# Side-chain substitutions in a minibinder against an archaeal exosome protein

The target is an exosome protein from a Euryarchaeota archaeon.

Target sequence: MADDRFTVRVHVSAVDDVTVLHEALLAWLGEVNVERTSYASHAGPTMLTLSVELRRKADLRRAWSGLDEAALNTLLAEVGERLDDEGGLHFRVDLDRLVAGSVVLAAPGAPRSAKVRCKVAVYPGQTAEERLGAMIAFALQQTR

Starting minibinder sequence: MDYERLLAAAREALEQKRQGKPVHDSYTERNRERGEPNIAPDLSKLSEEELEDVIAEAERRLAA

Backbone model:
Amino acid sequence: MADDRFTVRVHVSAVDDVTVLHEALLAWLGEVNVERTSYASHAGPTMLTLSVELRRKADLRRAWSGLDEAALNTLLAEVGERLDDEGGLHFRVDLDRLVAGSVVLAAPGAPRSAKVRCKVAVYPGQTAEERLGAMIAFALQQTR
Amino acid sequence: MDYERLLAAAREALEQKRQGKPVHDSYTERNRERGEPNIAPDLSKLSEEELEDVIAEAERRLAA
């Protein structure tokens, strides 16, 4: 059975300083492993990605609690709309606001974002939507 | 991010580098003077190829 997972992925463009983005992720998520992966694109420059994968319950709680209250309220209302076919919840965090210290949802179509996916274990009698909704609601209660 | 200002700064830096002159990062310097966050790389430390990549990406963002 797959464990709980919270992943954050940032594509580092030529106009981004990788160190600034790396430190912004640590400021949100705490002392976590940030993996840097590089590869040559088919016909373009080397591509760089920063990735974080959280599996421990305490780390997932910290990640969720870092989102501002408005983001949590929006995600709680929209869990069902944001699920993929595997039960993972997708959303994007505004990258410029993250560097400035705020973890807020990216506006639709915003070009600079951190991509987030959260999937949680689903037990008999539950749905992914219910489990994720409970996790988000828990984070909301901790901010109040 | 101010892509117009970054583009101008990157073009200036590339010209300076091609001419063998000291390379100046006017984008970062202005952000620092104004106390603004600076997400962009230090243009004075980039190669010609890296500066061309910055220019291309900034142009792409402005065209979007």

Every structure and every verdict on binding given here comes from computation rather than experiment.

(1) Tyrosine in place of the binder's Arg61 appears to improve predicted binding to the target. The arginine, in helix 3, holds its positive charge near that of target Arg112, whereas the tyrosine rests against target Val15, Pro111 and Arg112. Binder Tyr3 also gains packing and a hydrogen bond with Arg112, and binder Glu57 reaches target Ala14, although binder Asp53 leaves target Pro45. The gain plausibly comes from exchanging a repulsion for an aromatic surface. This design becomes the template, the best so far and the basis for further substitutions.

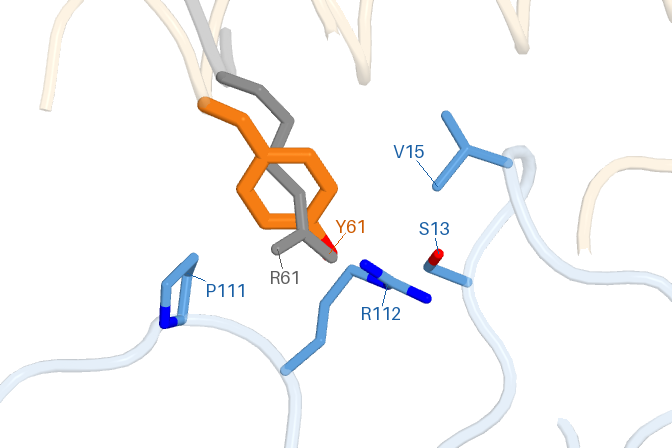
Tyrosine in place of Arg61 beside target Ser13, Val15, Pro111 and Arg112, with the old side chain gray, the new one orange and target residues blue. In every panel, a dashed line is a polar contact in that particular model; the text goes by what most predictions agree on, which may be fewer bonds.

(2) The design with asparagine in place of Pro41 and tryptophan in place of Glu57 is classed, by prediction, as strongly affinity-reducing. In the template, the loop residue Pro41 lies against target Val15 and Asp16, and Glu57 in helix 3 covers target Ser13, Ala14 and Val15. The variant cannot be placed reliably on the target, so its contacts are unknown and neither substitution can be singled out. The template is retained.

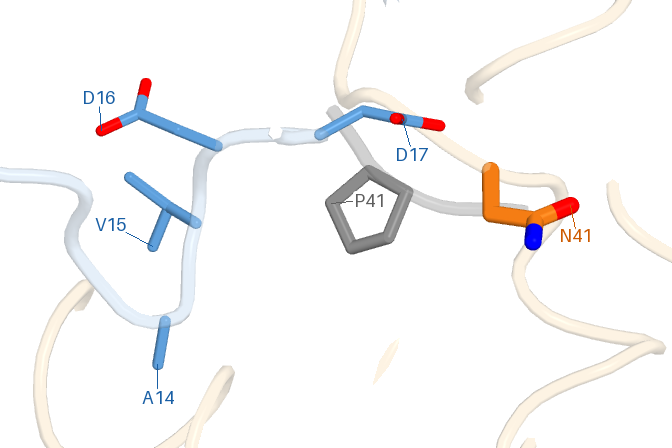
Asparagine in place of Pro41, overlaid on the template's pose, with target Ala14, Val15, Asp16 and Asp17.

(3) If lysine is introduced in place of Glu57, the binder is expected to be a far looser partner. The glutamate's packing against target Ser13, Ala14 and Val15 gives way to an uncertain binding mode. A positive charge may be unwelcome on a helix that also approaches target Arg112, though no modelled contact confirms this. The lysine is dropped.

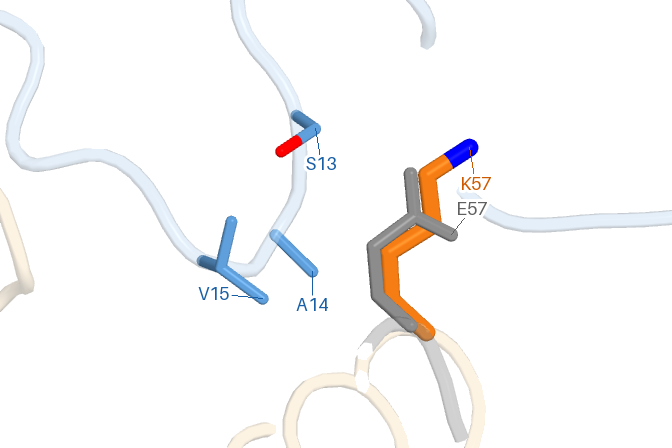
Lysine in place of Glu57, with target Ser13, Ala14 and Val15.

(4) Phenylalanine in place of Pro37 appears to impair predicted binding severely. Both residues touch target Ala100 from the binder's loop, and the differences lie elsewhere. Binder Val54 gains target Ala14, but binder Ile39, Glu57 and Tyr61 lose target Leu95, Ala14 and Val15, respectively. The bulky ring may shift the binder on the target, and it is not kept.

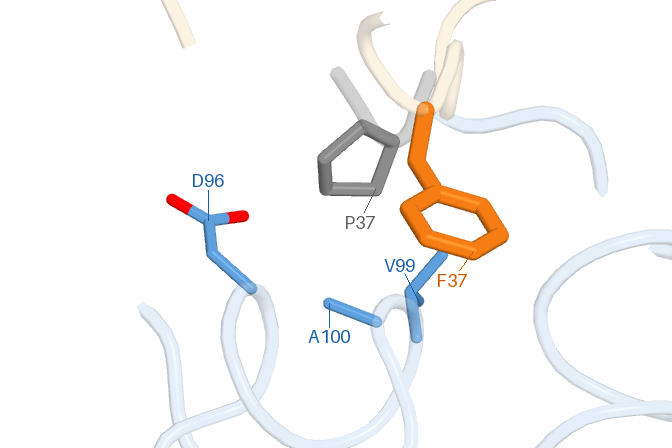
Phenylalanine in place of Pro37, with target Asp96, Val99 and Ala100.

(5) Glutamine in place of Glu57 is classed as affinity-enhancing in the prediction. The amide keeps the contacts with target Ser13 and Val15 and gives up Ala14, while binder Asp53 regains target Pro45. Glutamine has nearly the shape of glutamate, which suggests that this uncharged stretch of the target suits a side chain of that size without the cost of partly burying a charge. The design, carrying Gln57 and Tyr61, becomes the template.

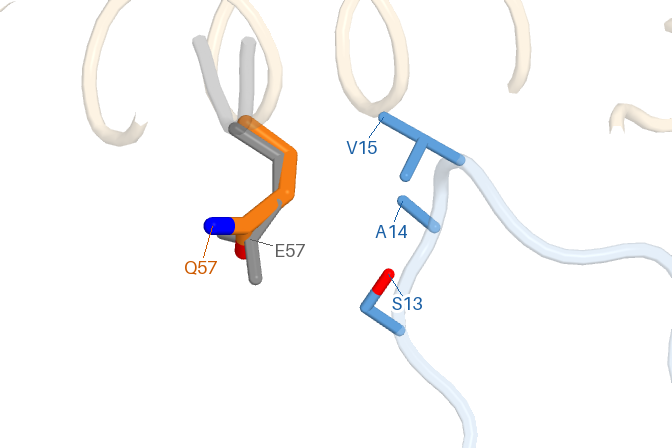
Glutamine in place of Glu57, with target Ser13, Ala14 and Val15.

(6) With methionine in place of Asn38, the target is predicted to find the binder a looser partner. Either residue at this loop position only grazes target Val20, so the contacts do not explain the decline. Asn38 stays.

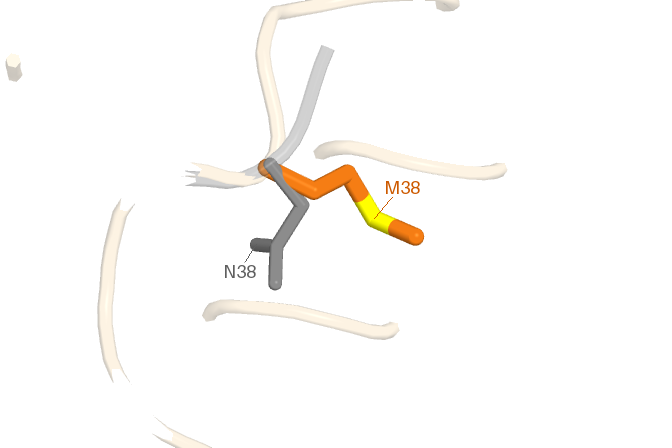
Methionine in place of Asn38, with no target residue near enough to be drawn.

(7) Tyrosine in place of Leu6, together with serine in place of Gln57, appears to weaken modelled binding greatly. In the template, Leu6 in helix 1 and Gln57 both meet target Val15, and Gln57 also meets target Ser13. No dependable complex emerges for the variant. Tyrosine could crowd the valine, or serine could be too short to reach it, but the effects cannot be separated. Both are discarded.

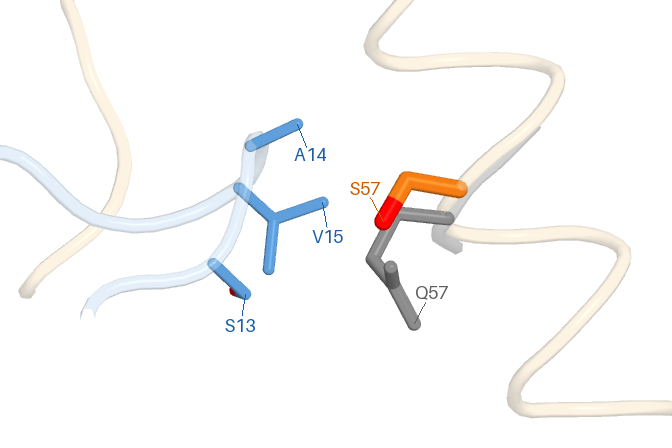
Serine in place of Gln57, with target Ser13, Ala14 and Val15.

(8) For isoleucine in place of Tyr61, the computed classification is strongly affinity-reducing. Of the tyrosine's contacts with target Val15, Pro111 and Arg112, isoleucine retains only Pro111, and binder Asp53 parts from target Pro45. Removing the original arginine's charge is thus probably not enough, and the position seems to need the reach and flat face of the tyrosine ring. Tyr61 remains.

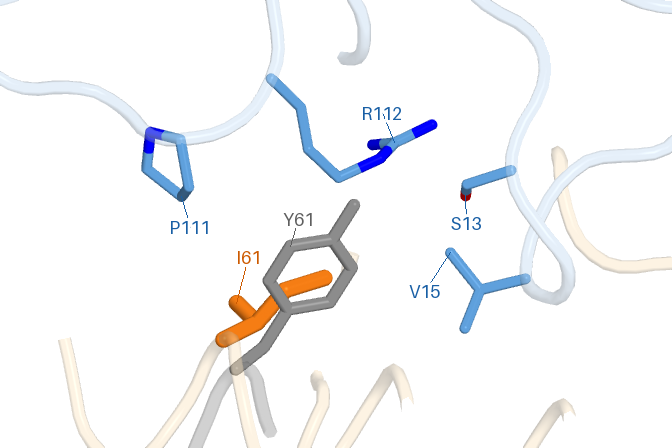
Isoleucine in place of Tyr61, with target Ser13, Val15, Pro111 and Arg112.

(9) If alanine stands in place of Pro37, the binder is expected to be an essentially unchanged partner. Alanine preserves the contact with target Ala100 and adds target Val99. Set beside the phenylalanine result, this suggests that small size matters more here than the rigidity of proline. With no clear gain, the template keeps Pro37.

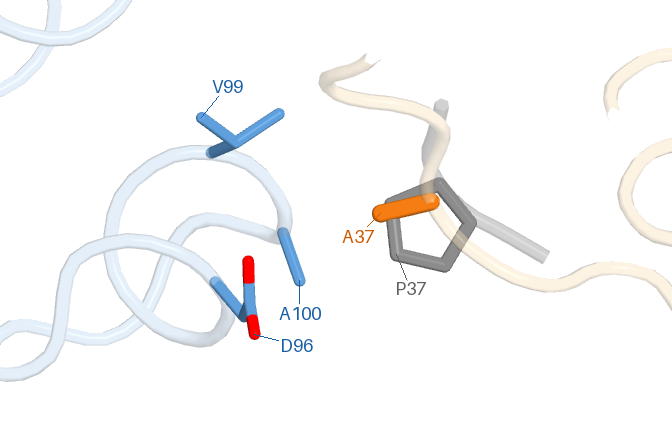
Alanine in place of Pro37, with target Asp96, Val99 and Ala100.

(10) Glutamate in place of Ile39 appears to impair predicted binding sharply. From the binder's loop, the isoleucine lies against target Leu21 and Val99 and forms a main-chain hydrogen bond with the backbone of target Asp17. The glutamate variant has no well-defined position on the target. A carboxylate is probably ill suited to this hydrophobic patch, particularly with target Asp16 and Asp96 nearby. The template is unchanged.

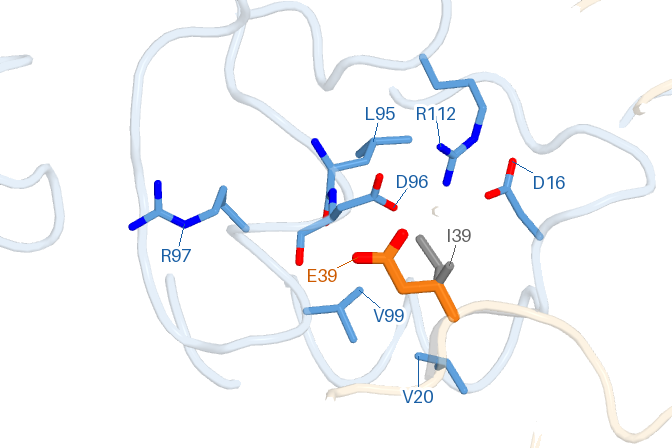
Glutamate in place of Ile39, overlaid on the template's pose, with target residues including Asp16, Val20, Leu95, Asp96 and Val99.

(11) Methionine in place of Ala58 is predicted to be strongly affinity-reducing. The alanine, in helix 3, scarcely reaches target Val15, whereas methionine packs against it, as binder Val54 now does too. However, binder Tyr61 loses Val15, and binder Tyr3 loses its hydrogen bond to target Arg112. The longer side chain seems to win its contact by displacing more useful ones, and Ala58 is retained.

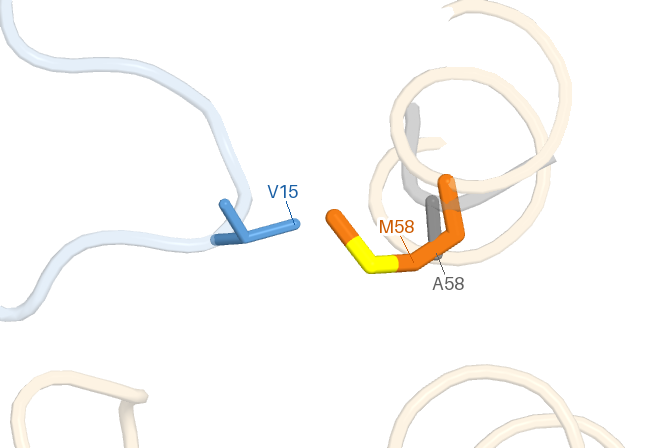
Methionine in place of Ala58, with target Val15.

(12) Given phenylalanine in place of Tyr3 and glutamate in place of Asp42, the binder is modelled as a much looser partner. Tyr3, in helix 1, both packs against target Arg112 and hydrogen-bonds to it, while the loop residue Asp42 has no consistent target contact. The variant's placement is unresolved. Loss of the tyrosine hydroxyl is a reasonable suspect, but this pairing does not isolate it. Neither substitution is kept.

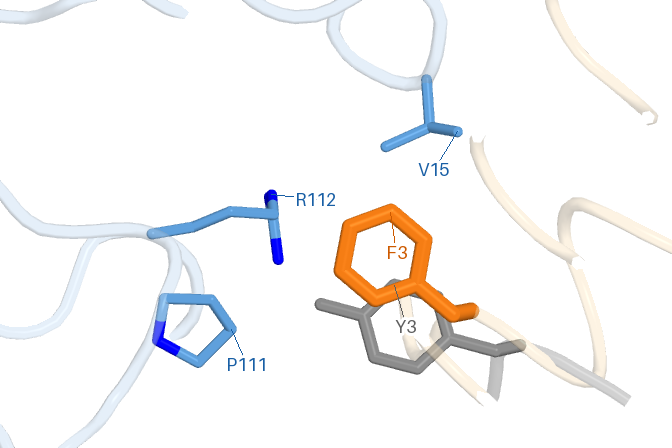
Phenylalanine in place of Tyr3, overlaid on the template's pose, with target Val15, Pro111 and Arg112.

(13) Arginine in place of Met1, combined with phenylalanine in place of Tyr3, appears to reduce predicted binding greatly. The template's N-terminal Met1 lies against target Val15 and Arg112, and its backbone hydrogen-bonds to target Asp96. No trustworthy arrangement is found for the variant. Arginine would bring a like charge toward Arg112 just as phenylalanine removes the hydroxyl beside it, and either could be responsible. The template stands.

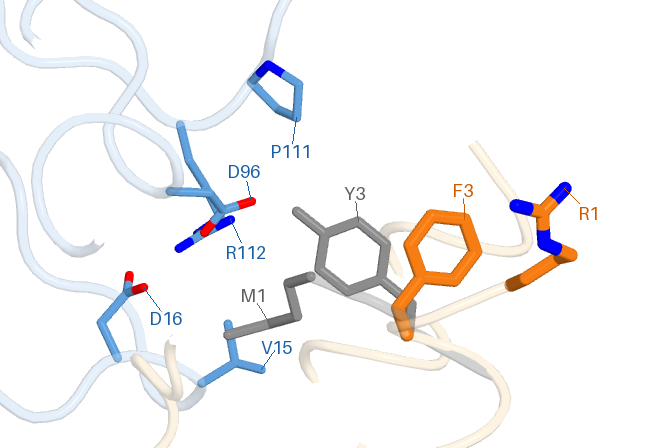
Arginine in place of Met1 and phenylalanine in place of Tyr3, overlaid on the template's pose, with target Val15, Asp16, Asp96, Pro111 and Arg112.

(14) Aspartate in place of Pro41 is computed to be strongly affinity-reducing. Proline fits against target Val15 and Asp16, whereas the aspartate variant cannot be positioned with any certainty. Likely causes are repulsion from target Asp16 and Asp17 and the loss of a nonpolar ring that stiffens the loop. Pro41 is kept.

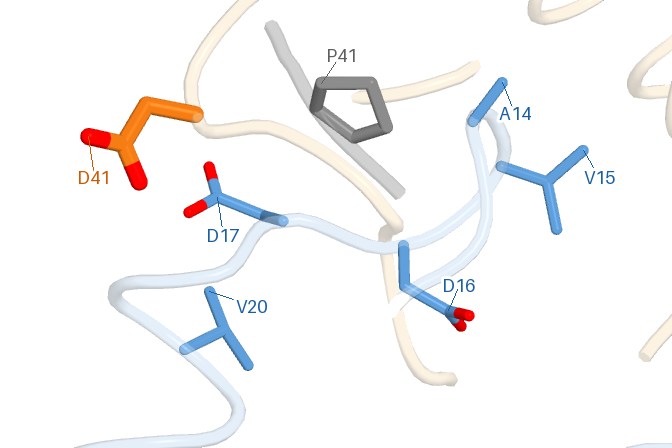
Aspartate in place of Pro41, overlaid on the template's pose, with target Ala14, Val15, Asp16, Asp17 and Val20.

(15) If phenylalanine is put in place of Met1, the target is expected to find the binder a far looser partner. The ring still touches target Val15 and Arg112, but at target Asp96 simple packing replaces the backbone hydrogen bond. Flexible methionine may let the chain terminus settle where a rigid ring does not. The template retains Met1.

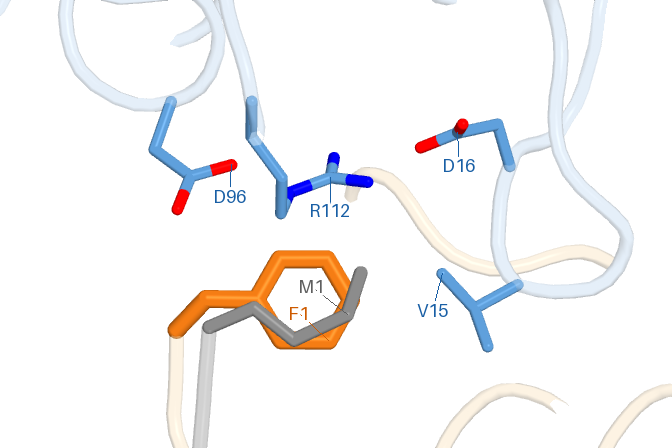
Phenylalanine in place of Met1, with target Val15, Asp16, Asp96 and Arg112.

(16) Glutamate in place of Ile39, with glycine in place of Pro41, appears to impair computed binding severely. The original residues hold the loop against target Val15, Asp16, Asp17, Leu21 and Val99, and the variant yields no credible complex. Glutamate alone has the same effect in design 10, so glycine offers no rescue, although its own cost is unknown. Both are set aside.

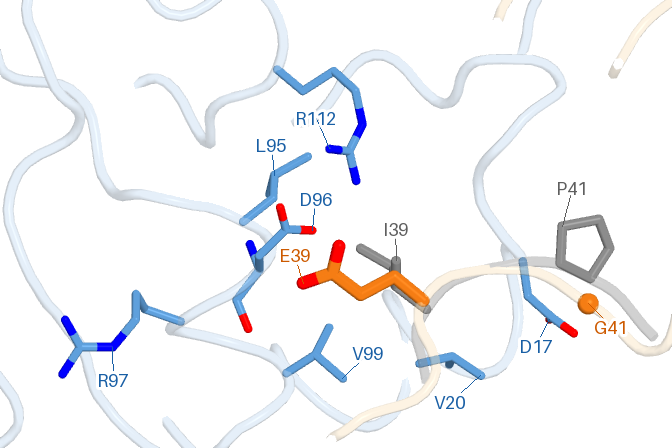
Glutamate in place of Ile39 and glycine in place of Pro41, overlaid on the template's pose, with target residues including Asp17, Val20, Asp96 and Val99.

(17) The design with proline in place of Ala40 and phenylalanine in place of Tyr61 is classed, by prediction, as strongly affinity-reducing. Ala40 only brushes target Val15 and Asp17, while Tyr61 covers target Val15, Pro111 and Arg112. The new contacts cannot be established. Proline might distort the loop beside its hydrogen bond to Asp17, or the tyrosine hydroxyl might matter. Neither substitution is carried forward.

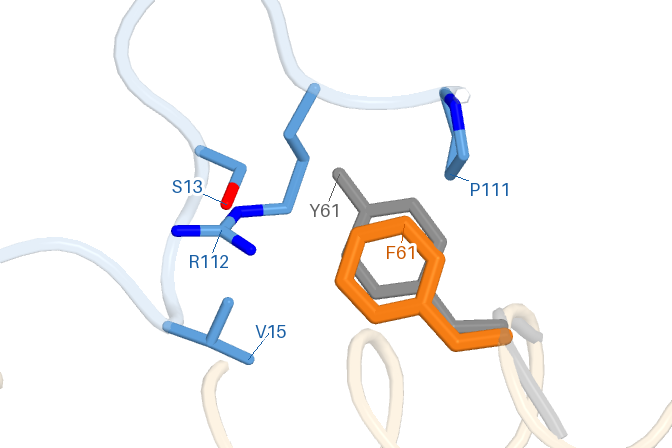
Phenylalanine in place of Tyr61, overlaid on the template's pose, with target Ser13, Val15, Pro111 and Arg112.

(18) With serine in place of Ile39 and isoleucine in place of Val54, the binder is predicted to be a tighter partner. Serine keeps the backbone hydrogen bond to target Asp17 and the contact with target Val99, and touches target Val20 instead of Leu21. In helix 3, Val54 only skims target Ala14 and Val15, whereas the larger isoleucine packs against Ala14. The gain may reflect a better-seated loop, fuller helix packing or both. Both substitutions are kept.

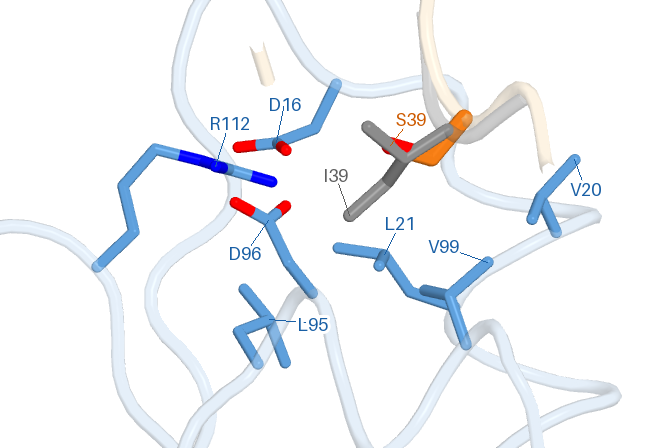
Serine in place of Ile39, with target residues including Val20, Leu21, Leu95 and Val99.

Design 18 is the best overall. It differs from the starting binder by Ser39, Ile54, Gln57 and Tyr61, and is predicted to bind far better, through a confidently modelled interface.

Final sequence: MDYERLLAAAREALEQKRQGKPVHDSYTERNRERGEPNSAPDLSKLSEEELEDIIAQAERYLAA

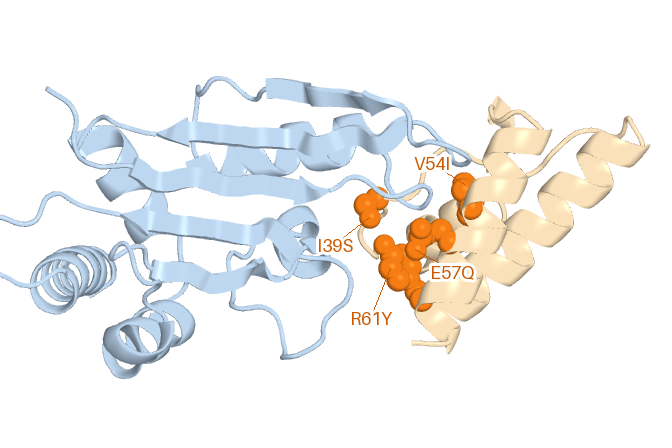
The whole final complex, with the target pale blue, the binder pale orange and the side chains that differ from the start as orange spheres.

The predictions favor a binder that surrounds target Val15 with Met1, Leu6, Pro41, Gln57 and Tyr61, and meets target Arg112 with the uncharged side chains of Met1, Tyr3 and Tyr61. Methionine is preferred to phenylalanine at position 1, and tyrosine at position 3 supplies a hydrogen bond to Arg112. Helix 3 does best with a neutral amide at position 57 and tyrosine at position 61, which in the final model also hydrogen-bonds to target Ser13. In the loop, the predictions favor a small residue at position 37, proline at 41 and an uncharged residue at 39 whose backbone pairs with target Asp17. Serine there and isoleucine at 54 are supported only as a pair. The predictions disfavor acidic side chains at binder positions 39 and 41, positive ones at 57 and 61, isoleucine at 61, methionine at 38, and added bulk at 37 or 58, where new contacts come at the expense of existing ones.